Editing a minibinder against a GIY-YIG nuclease family protein

The target, from unclassified Methyloligella: MSGGWVYVLTNKPNGILYTGVTADLSRRVWQHRSGLSAYFTKRYSLNRLVWCEFHESIEAAIQKERNMKHWPRTWKVRLVLAMNPDWDDLYETINQ

The starting minibinder, 78 residues long: KPTIEQLLESLIPLIASYGGSVDRGEWERRFQAAVGSEAKLREVARDLIKAVKEEYKDQEMPEPMKEIISELEELLKQ

Predicted complex (target, then binder):
């Protein structure tokens, strides 16, 4: 079964938001935190995982990520706050 | 030192992060078509800067957007 994750990174509470998709959330977020990422996320230190959602199909995760990239910011912020009102870094949580 | 390509590739998702009305898909397509041509990258950069400045003419542009646009403008003078 190959599922996938849609996720949101930020640099600070209510900061710059980056939406991504991956089959391996822990490894992908580790790469961002280690500076092994694209110029955009590295330039702004987008290392804090503030939201994620698992999809049983990677194709569904990819579609969700495409949709979210076109969402107004207020919709993305609302989604993050519903799961994570304090903008906590969820990285340690997903590694348990 | 960042290149025009790196700054332009970053500006598109940065605008989207702040909820701008810029069509992310259209600008990503224009960016990809320009990769490999400095002249085309400069043209896309000038066009996008113009679109962003028009969008923010009546409101304060976020500081990260001001910074990256300033860097782009400096490189475009060369």
């Amino acid at each position: 079964m190959s599922g996938g994750w849609v996720y949101v990174l930020t640099n600070k509470p209510n900061g710059i938001l980056y939406t991504g998709v991956t089959a391996d959330l822990s490894r992908r977020v580790w790469q961002h935190r280690s500076g092994l990422s694209a110029y955009f996320t590295k330039r702004y230190s987008l290392n804090r995982l503030v939201w994620c959602e698992f999809h049983e199909s990677i194709e569904a995760a990819i579609q969700k990520e495409r949709n979210m990239k076109h969402w107004p910011r207020t919709w993305k912020v609302r989604l993050v706050l519903a799961m994570n009102p304090d903008w906590d870094d969820l990285y340690e949580t997903i590694n348990q | 030192k960042p290149t025009i390509e790196q700054l332009l590739e970053s500006l598109i998702p940065l605008i989207a992060s702040y909820g701008g009305s810029v069509d992310r898909g259209e600008w990503e397509r224009r960016f990809q078509a320009a990769v490999g041509s400095e002249a085309k990258l400069r043209e896309v950069a000038r066009d996008l800067i113009k679109a962003v400045k028009e969008e923010y003419k009546d409101q304060e542009m976020p500081e990260p957007m001001k910074e990256i646009i300033s860097e782009l403008e400096e490189l475009l003078k060369q």

The site combined a hydrophobic patch, formed by target I16, L17, Y39, F40 and Y44, with basic residues including R43, K69, R73 and K76. The binder's helix 1 lay across the patch, helix 2 reached target K69, and helix 4 met target I16, R43 and Y44. All structures were modeled, so every effect on binding is a prediction rather than a measurement. Each mutant was made from and compared with the best design so far, called the reference.

1. L14M changed a helix 1 leucine that rested against target I16, F40 and Y44. Its predicted effect was to reduce target engagement relative to the reference. Methionine touched the same residues, while binder S10 lost contact with target Y39 and binder S17 and I68 gained contacts. The branched, less flexible leucine may have suited this patch better.

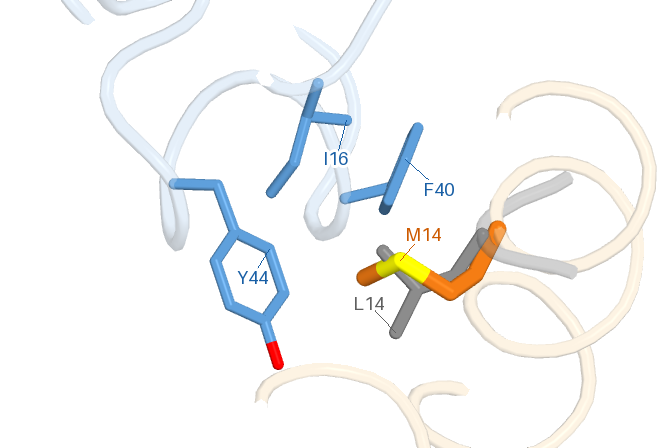
L14M beside target I16, F40 and Y44, with the old side chain gray, the new one orange and target residues blue. Dashes in these pictures mark polar contacts in a single prediction; the text follows the consensus of the predictions, so the two can differ.

2. A16V enlarged a helix 1 alanine that only grazed target K69 and K76. Modeling suggested that it rendered the binder more potent at binding, and it became the reference. Valine packed against target K69, and its backbone hydrogen-bonded to K76. Nearby, binder S17 gained a hydrogen bond to target R73 and binder Y18 settled against that arginine, though binder S10 left target Y39. The extra bulk probably helped seat this end of the helix.

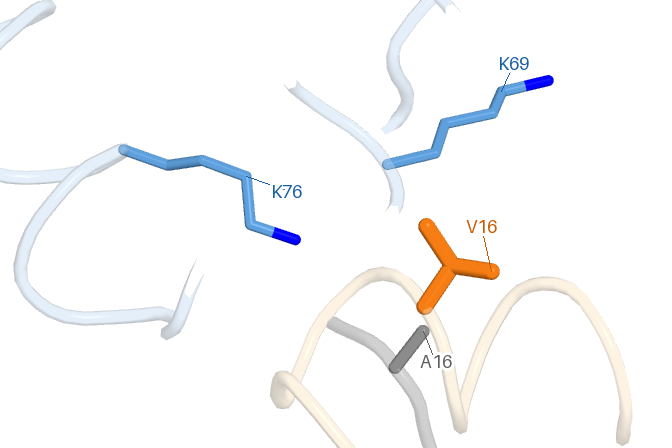
A16V with target K69 and K76.

3. S10A removed the hydroxyl from a helix 1 serine lying against target F40. Predicted binding under this edit was severely impaired, and the binder could not be placed reliably on the target. The serine had shown no hydrogen bond across the interface, so its contacts did not explain so large a loss.

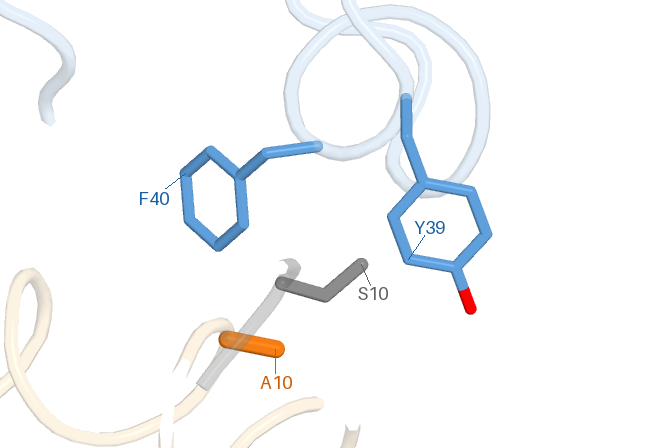
S10A with target Y39 and F40.

4. P64V replaced a helix 4 proline that contacted target I16 and Y44. When it was introduced, the prediction was much looser binding, with no dependable bound arrangement. Valine's branching close to the backbone may have fitted poorly here, though there were no new contacts to check that against.

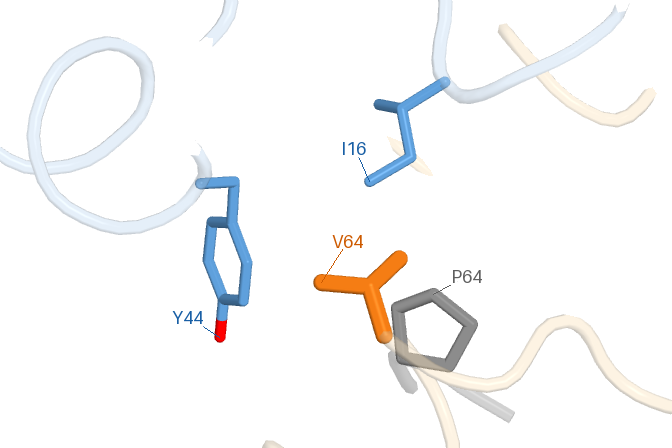
P64V with target I16 and Y44.

5. E71Q neutralized the helix 4 glutamate that formed a salt bridge with target R43. By prediction, it likely made the design a far looser binder, and no trustworthy complex emerged. Glutamine has nearly the shape of glutamate, which pointed to the lost charge pairing as the cause.

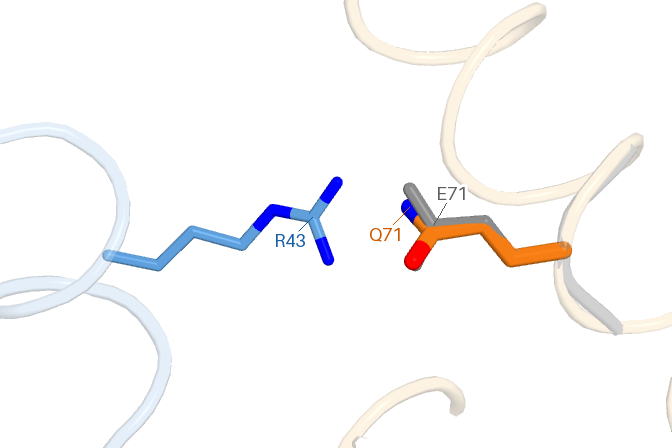
E71Q, laid onto the earlier design's pose, with target R43.

6. V16S/R42K/I68T altered the valine that met target K69 and K76, a helix 3 arginine with no lasting target contact, and a helix 4 isoleucine lying on target R43. The computed effect was reduced target engagement. Binder S16 kept the backbone hydrogen bond to target K76 but traded packing on K69 for a hydrogen bond to its backbone. Binder T68 only brushed target R43 and Y44, and binder K42 stayed uninvolved. Lost nonpolar packing was a plausible cause, but no single edit could be blamed.

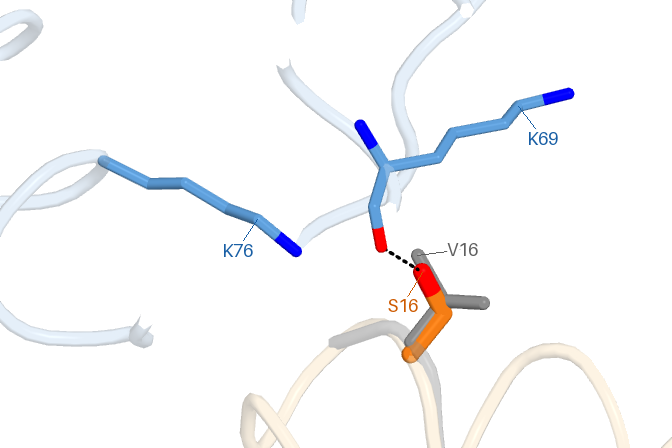
V16S with target K69 and K76.

7. I68Y put an aromatic ring in place of the isoleucine against target R43. The model indicated that this rendered the binder much less potent at binding, leaving its position on the target uncertain. Tyrosine may have been too bulky for the space beside helix 4.

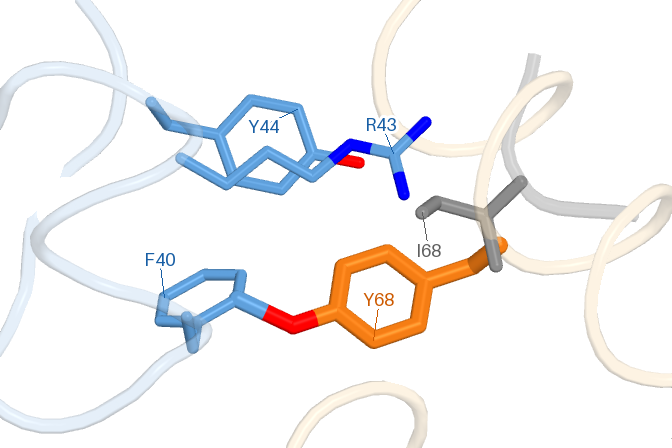
I68Y with target F40, R43 and Y44.

8. R24N/G25D/V35I changed two helix 2 residues and a loop valine. Binder R24 had pressed against the similarly charged target K69, while G25 and V35 had no persistent partner on the target. Predicted binding under these edits was improved, and all three entered the reference. Binder N24 hydrogen-bonded to the backbone of target K69, and binder D25 formed a salt bridge with target R66 and a hydrogen bond with H70. Binder I35 made no steady contact, and P2 lost its hold on target Y39. Exchanging repulsion for attraction probably helped, although the edits were not tested separately.

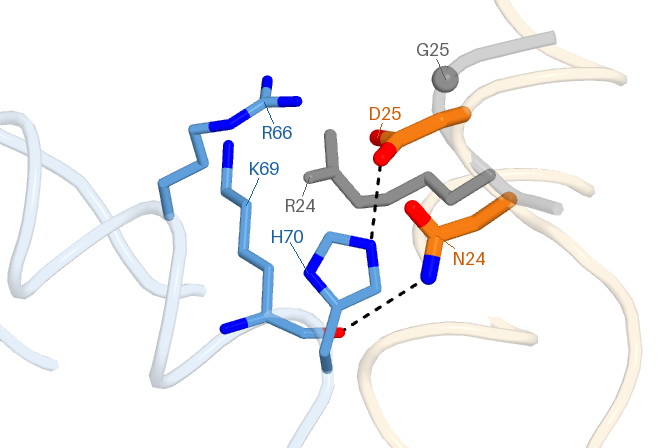
R24N/G25D with target R66, K69 and H70.

9. E9I replaced a helix 1 glutamate that skimmed target A38, Y39 and F40. Introducing it gave looser binding in the model. Isoleucine packed against target Y39, but neighboring binder S10 lost its packing with target F40. The new contact may have come at the expense of a more useful one.

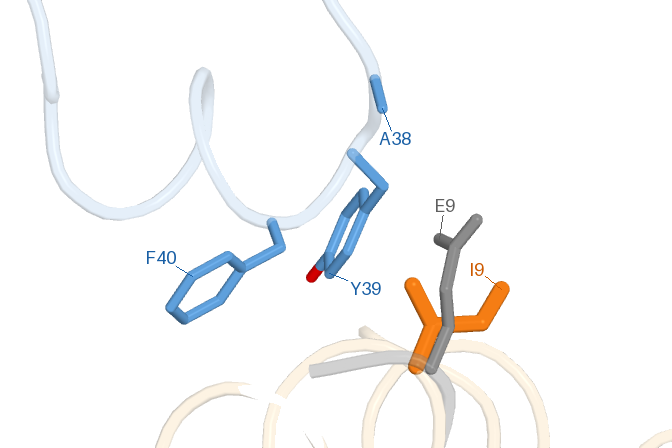
E9I with target A38, Y39 and F40.

10. Q6E placed a charge on a helix 1 residue resting on target Y39. It likely made the binder neither tighter nor looser, as modeled, and was not kept. Glutamate retained the contact, binder P2 returned to target Y39, and binder E9 hydrogen-bonded to that tyrosine's backbone. The similarly shaped side chains seemed interchangeable, and the added contacts brought no clear benefit.

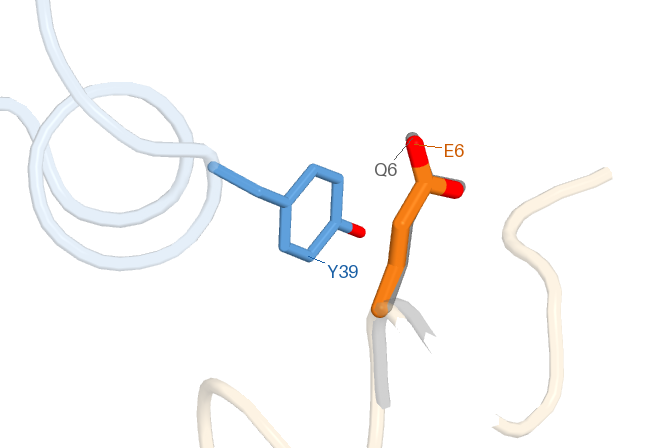
Q6E with target Y39.

11. E71K reversed the charge of the glutamate paired with target R43. The predicted effect on target engagement was a reduction. Lysine now sat close to a like charge, while binder E67 took up a salt bridge with target R43 and a hydrogen bond with Y44. That substitute pairing may explain why the loss was milder than with E71Q, although the reference had changed between them.

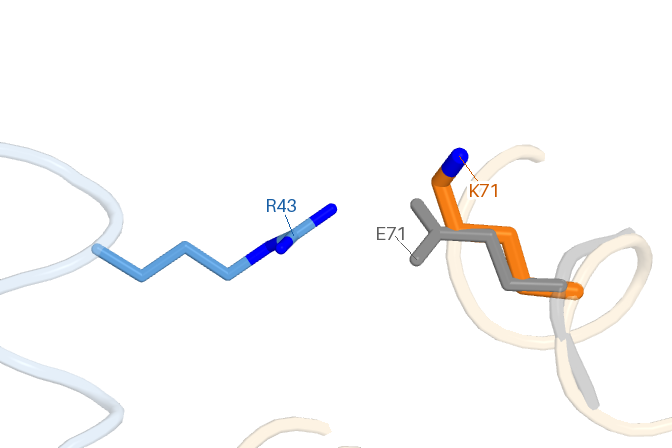
E71K with target R43.

12. P13Q replaced a proline within helix 1 that leaned on target F40. The calculation suggested that it rendered the binder more potent at binding, and it was carried forward. Glutamine still touched target F40, binder P2 regained target Y39, and binder D25 packed against target H70. Proline cannot donate a helical backbone hydrogen bond, so removing it may have let the helix sit better.

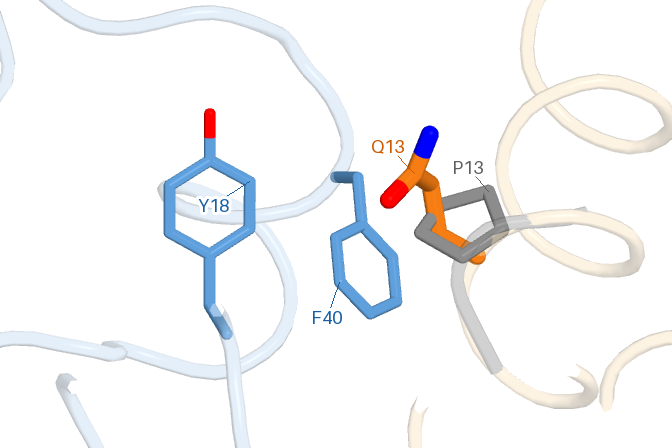
P13Q with target Y18 and F40.

13. Q13A trimmed that glutamine, which lay on target F40, to a methyl group. Predicted binding under the edit was preserved, and the reference kept Q13. Alanine also reached target F40, supporting the idea that the earlier gain came from losing proline more than from adding an amide.

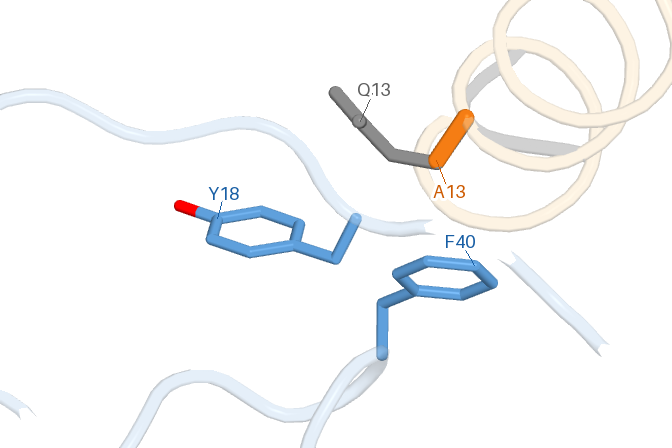
Q13A with target Y18 and F40.

14. Q13Y/Y18E/E67I changed the glutamine on target F40, the helix 1 tyrosine on target I16 and R73, and a helix 4 glutamate lightly touching target R43 and Y44. With these introduced, the model showed much looser binding. Binder Y13 contacted target Y18 and F40, while binder I67 grazed target R43. Binder E18 made a salt bridge and a backbone-to-backbone hydrogen bond with target R73, but no longer covered target I16, and binder S17 lost its backbone hydrogen bond to R73. The new charge pair may not have repaid those losses, though the edits' shares remained unknown.

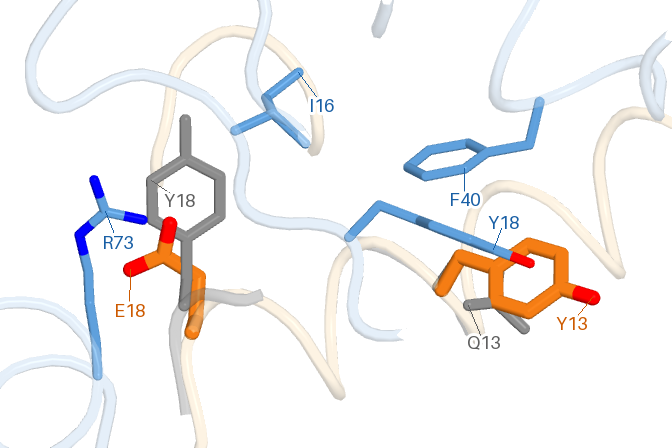
Q13Y/Y18E with target I16, Y18, F40 and R73.

15. V16Y enlarged the valine that packed against target K69 and bonded through its backbone to K76. The expected result was a binder neither tighter nor looser, so valine stayed. Tyrosine made the same contacts, suggesting that valine already supplied enough nonpolar surface for the lysine's hydrocarbon chain.

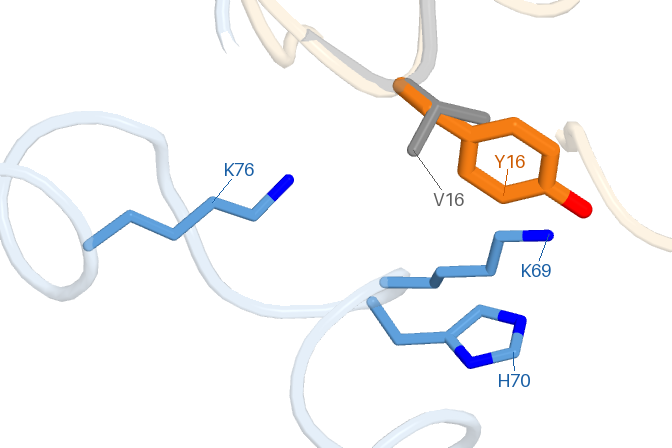
V16Y with target K69, H70 and K76.

16. P64E put glutamate in place of the proline against target I16 and Y44. Computed target engagement was comparable to that of the reference, which kept proline. Glutamate maintained both contacts, presumably through its methylene groups. Proline was thus dispensable here, and the contrast with P64V might have reflected valine's branching or the different reference.

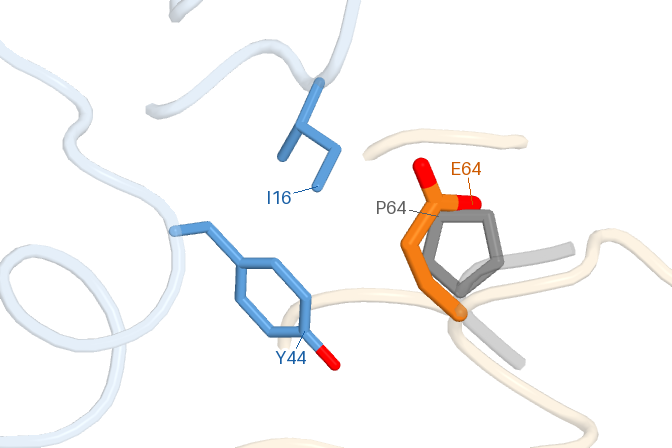
P64E with target I16 and Y44.

17. S10R/Q13R/Y18E placed charges along helix 1. The serine by then only brushed target Y39 and F40, the glutamine lay on F40, and the tyrosine met target I16 and R73. Modeling suggested that the edits rendered the binder far less potent at binding, with no reliable placement. Long charged side chains probably suited the hydrophobic patch poorly. Y18E had also appeared in mutant 14, but was never tested alone.

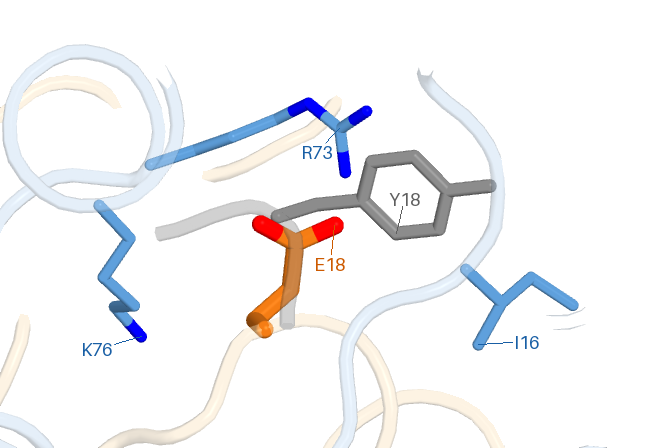
Y18E with target I16, R73 and K76.

18. L7F enlarged a helix 1 leucine in glancing contact with target Y39 and R43. Predicted binding under this edit was impaired. Phenylalanine touched the same residues just as lightly, so the contacts offered no explanation.

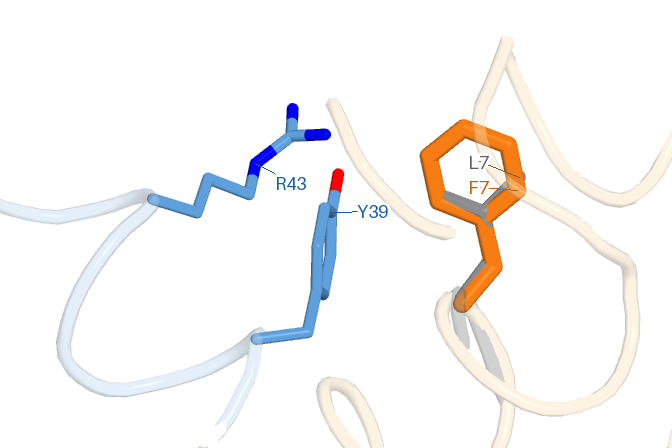
L7F with target Y39 and R43.

The best design was mutant 12, which carried P13Q/A16V/R24N/G25D/V35I. Its interface was modeled with confidence, and it was predicted to bind far better than the starting design.

Its sequence: KPTIEQLLESLIQLIVSYGGSVDNDEWERRFQAAIGSEAKLREVARDLIKAVKEEYKDQEMPEPMKEIISELEELLKQ

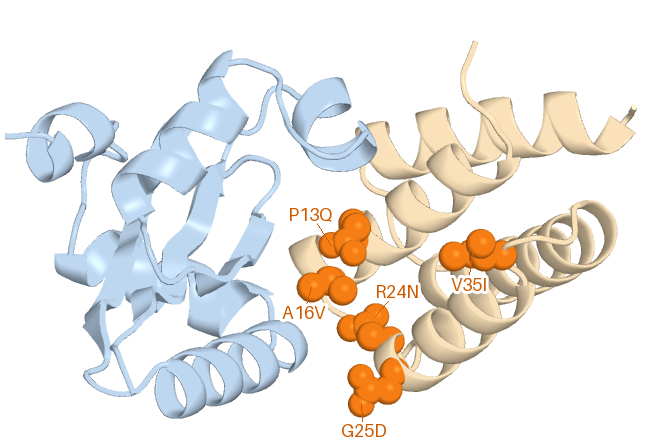
The whole final complex, with the target pale blue, the binder pale orange and side chains that differ from the start as orange spheres.

Across the target's hydrophobic patch, the predictions favored close packing without excess bulk. Binder P2 and Q6 lay on target Y39, binder L14 on target I16 and F40, and binder P64 on target I16 and Y44. Leucine was preferred to methionine at binder position 14, and glutamine or alanine to proline at 13, while positions 6 and 64 tolerated glutamate. Binder S17 hydrogen-bonded to target L17 and R73 but was never varied, and binder Y18 spanned target I16 and R73.

Around the target's basic residues, the predictions favored packing against their hydrocarbon chains and acidic partners for their charges. That meant valine or tyrosine at binder position 16 against target K69, and binder I68 and E71 against target R43. They also favored neutral N24 with acidic D25 on the binder, tested only as part of a group. In the final model D25 engaged target H70, while its earlier bridge to R66 was no longer evident.

On the binder, the predictions argued against neutralizing or reversing E71, placing aromatic rings at 7 or 68, and making E9I, S10A or P64V. They also disfavored the combinations that put small polar residues at 16 and 68 or exchanged the ring at 18 for a charge.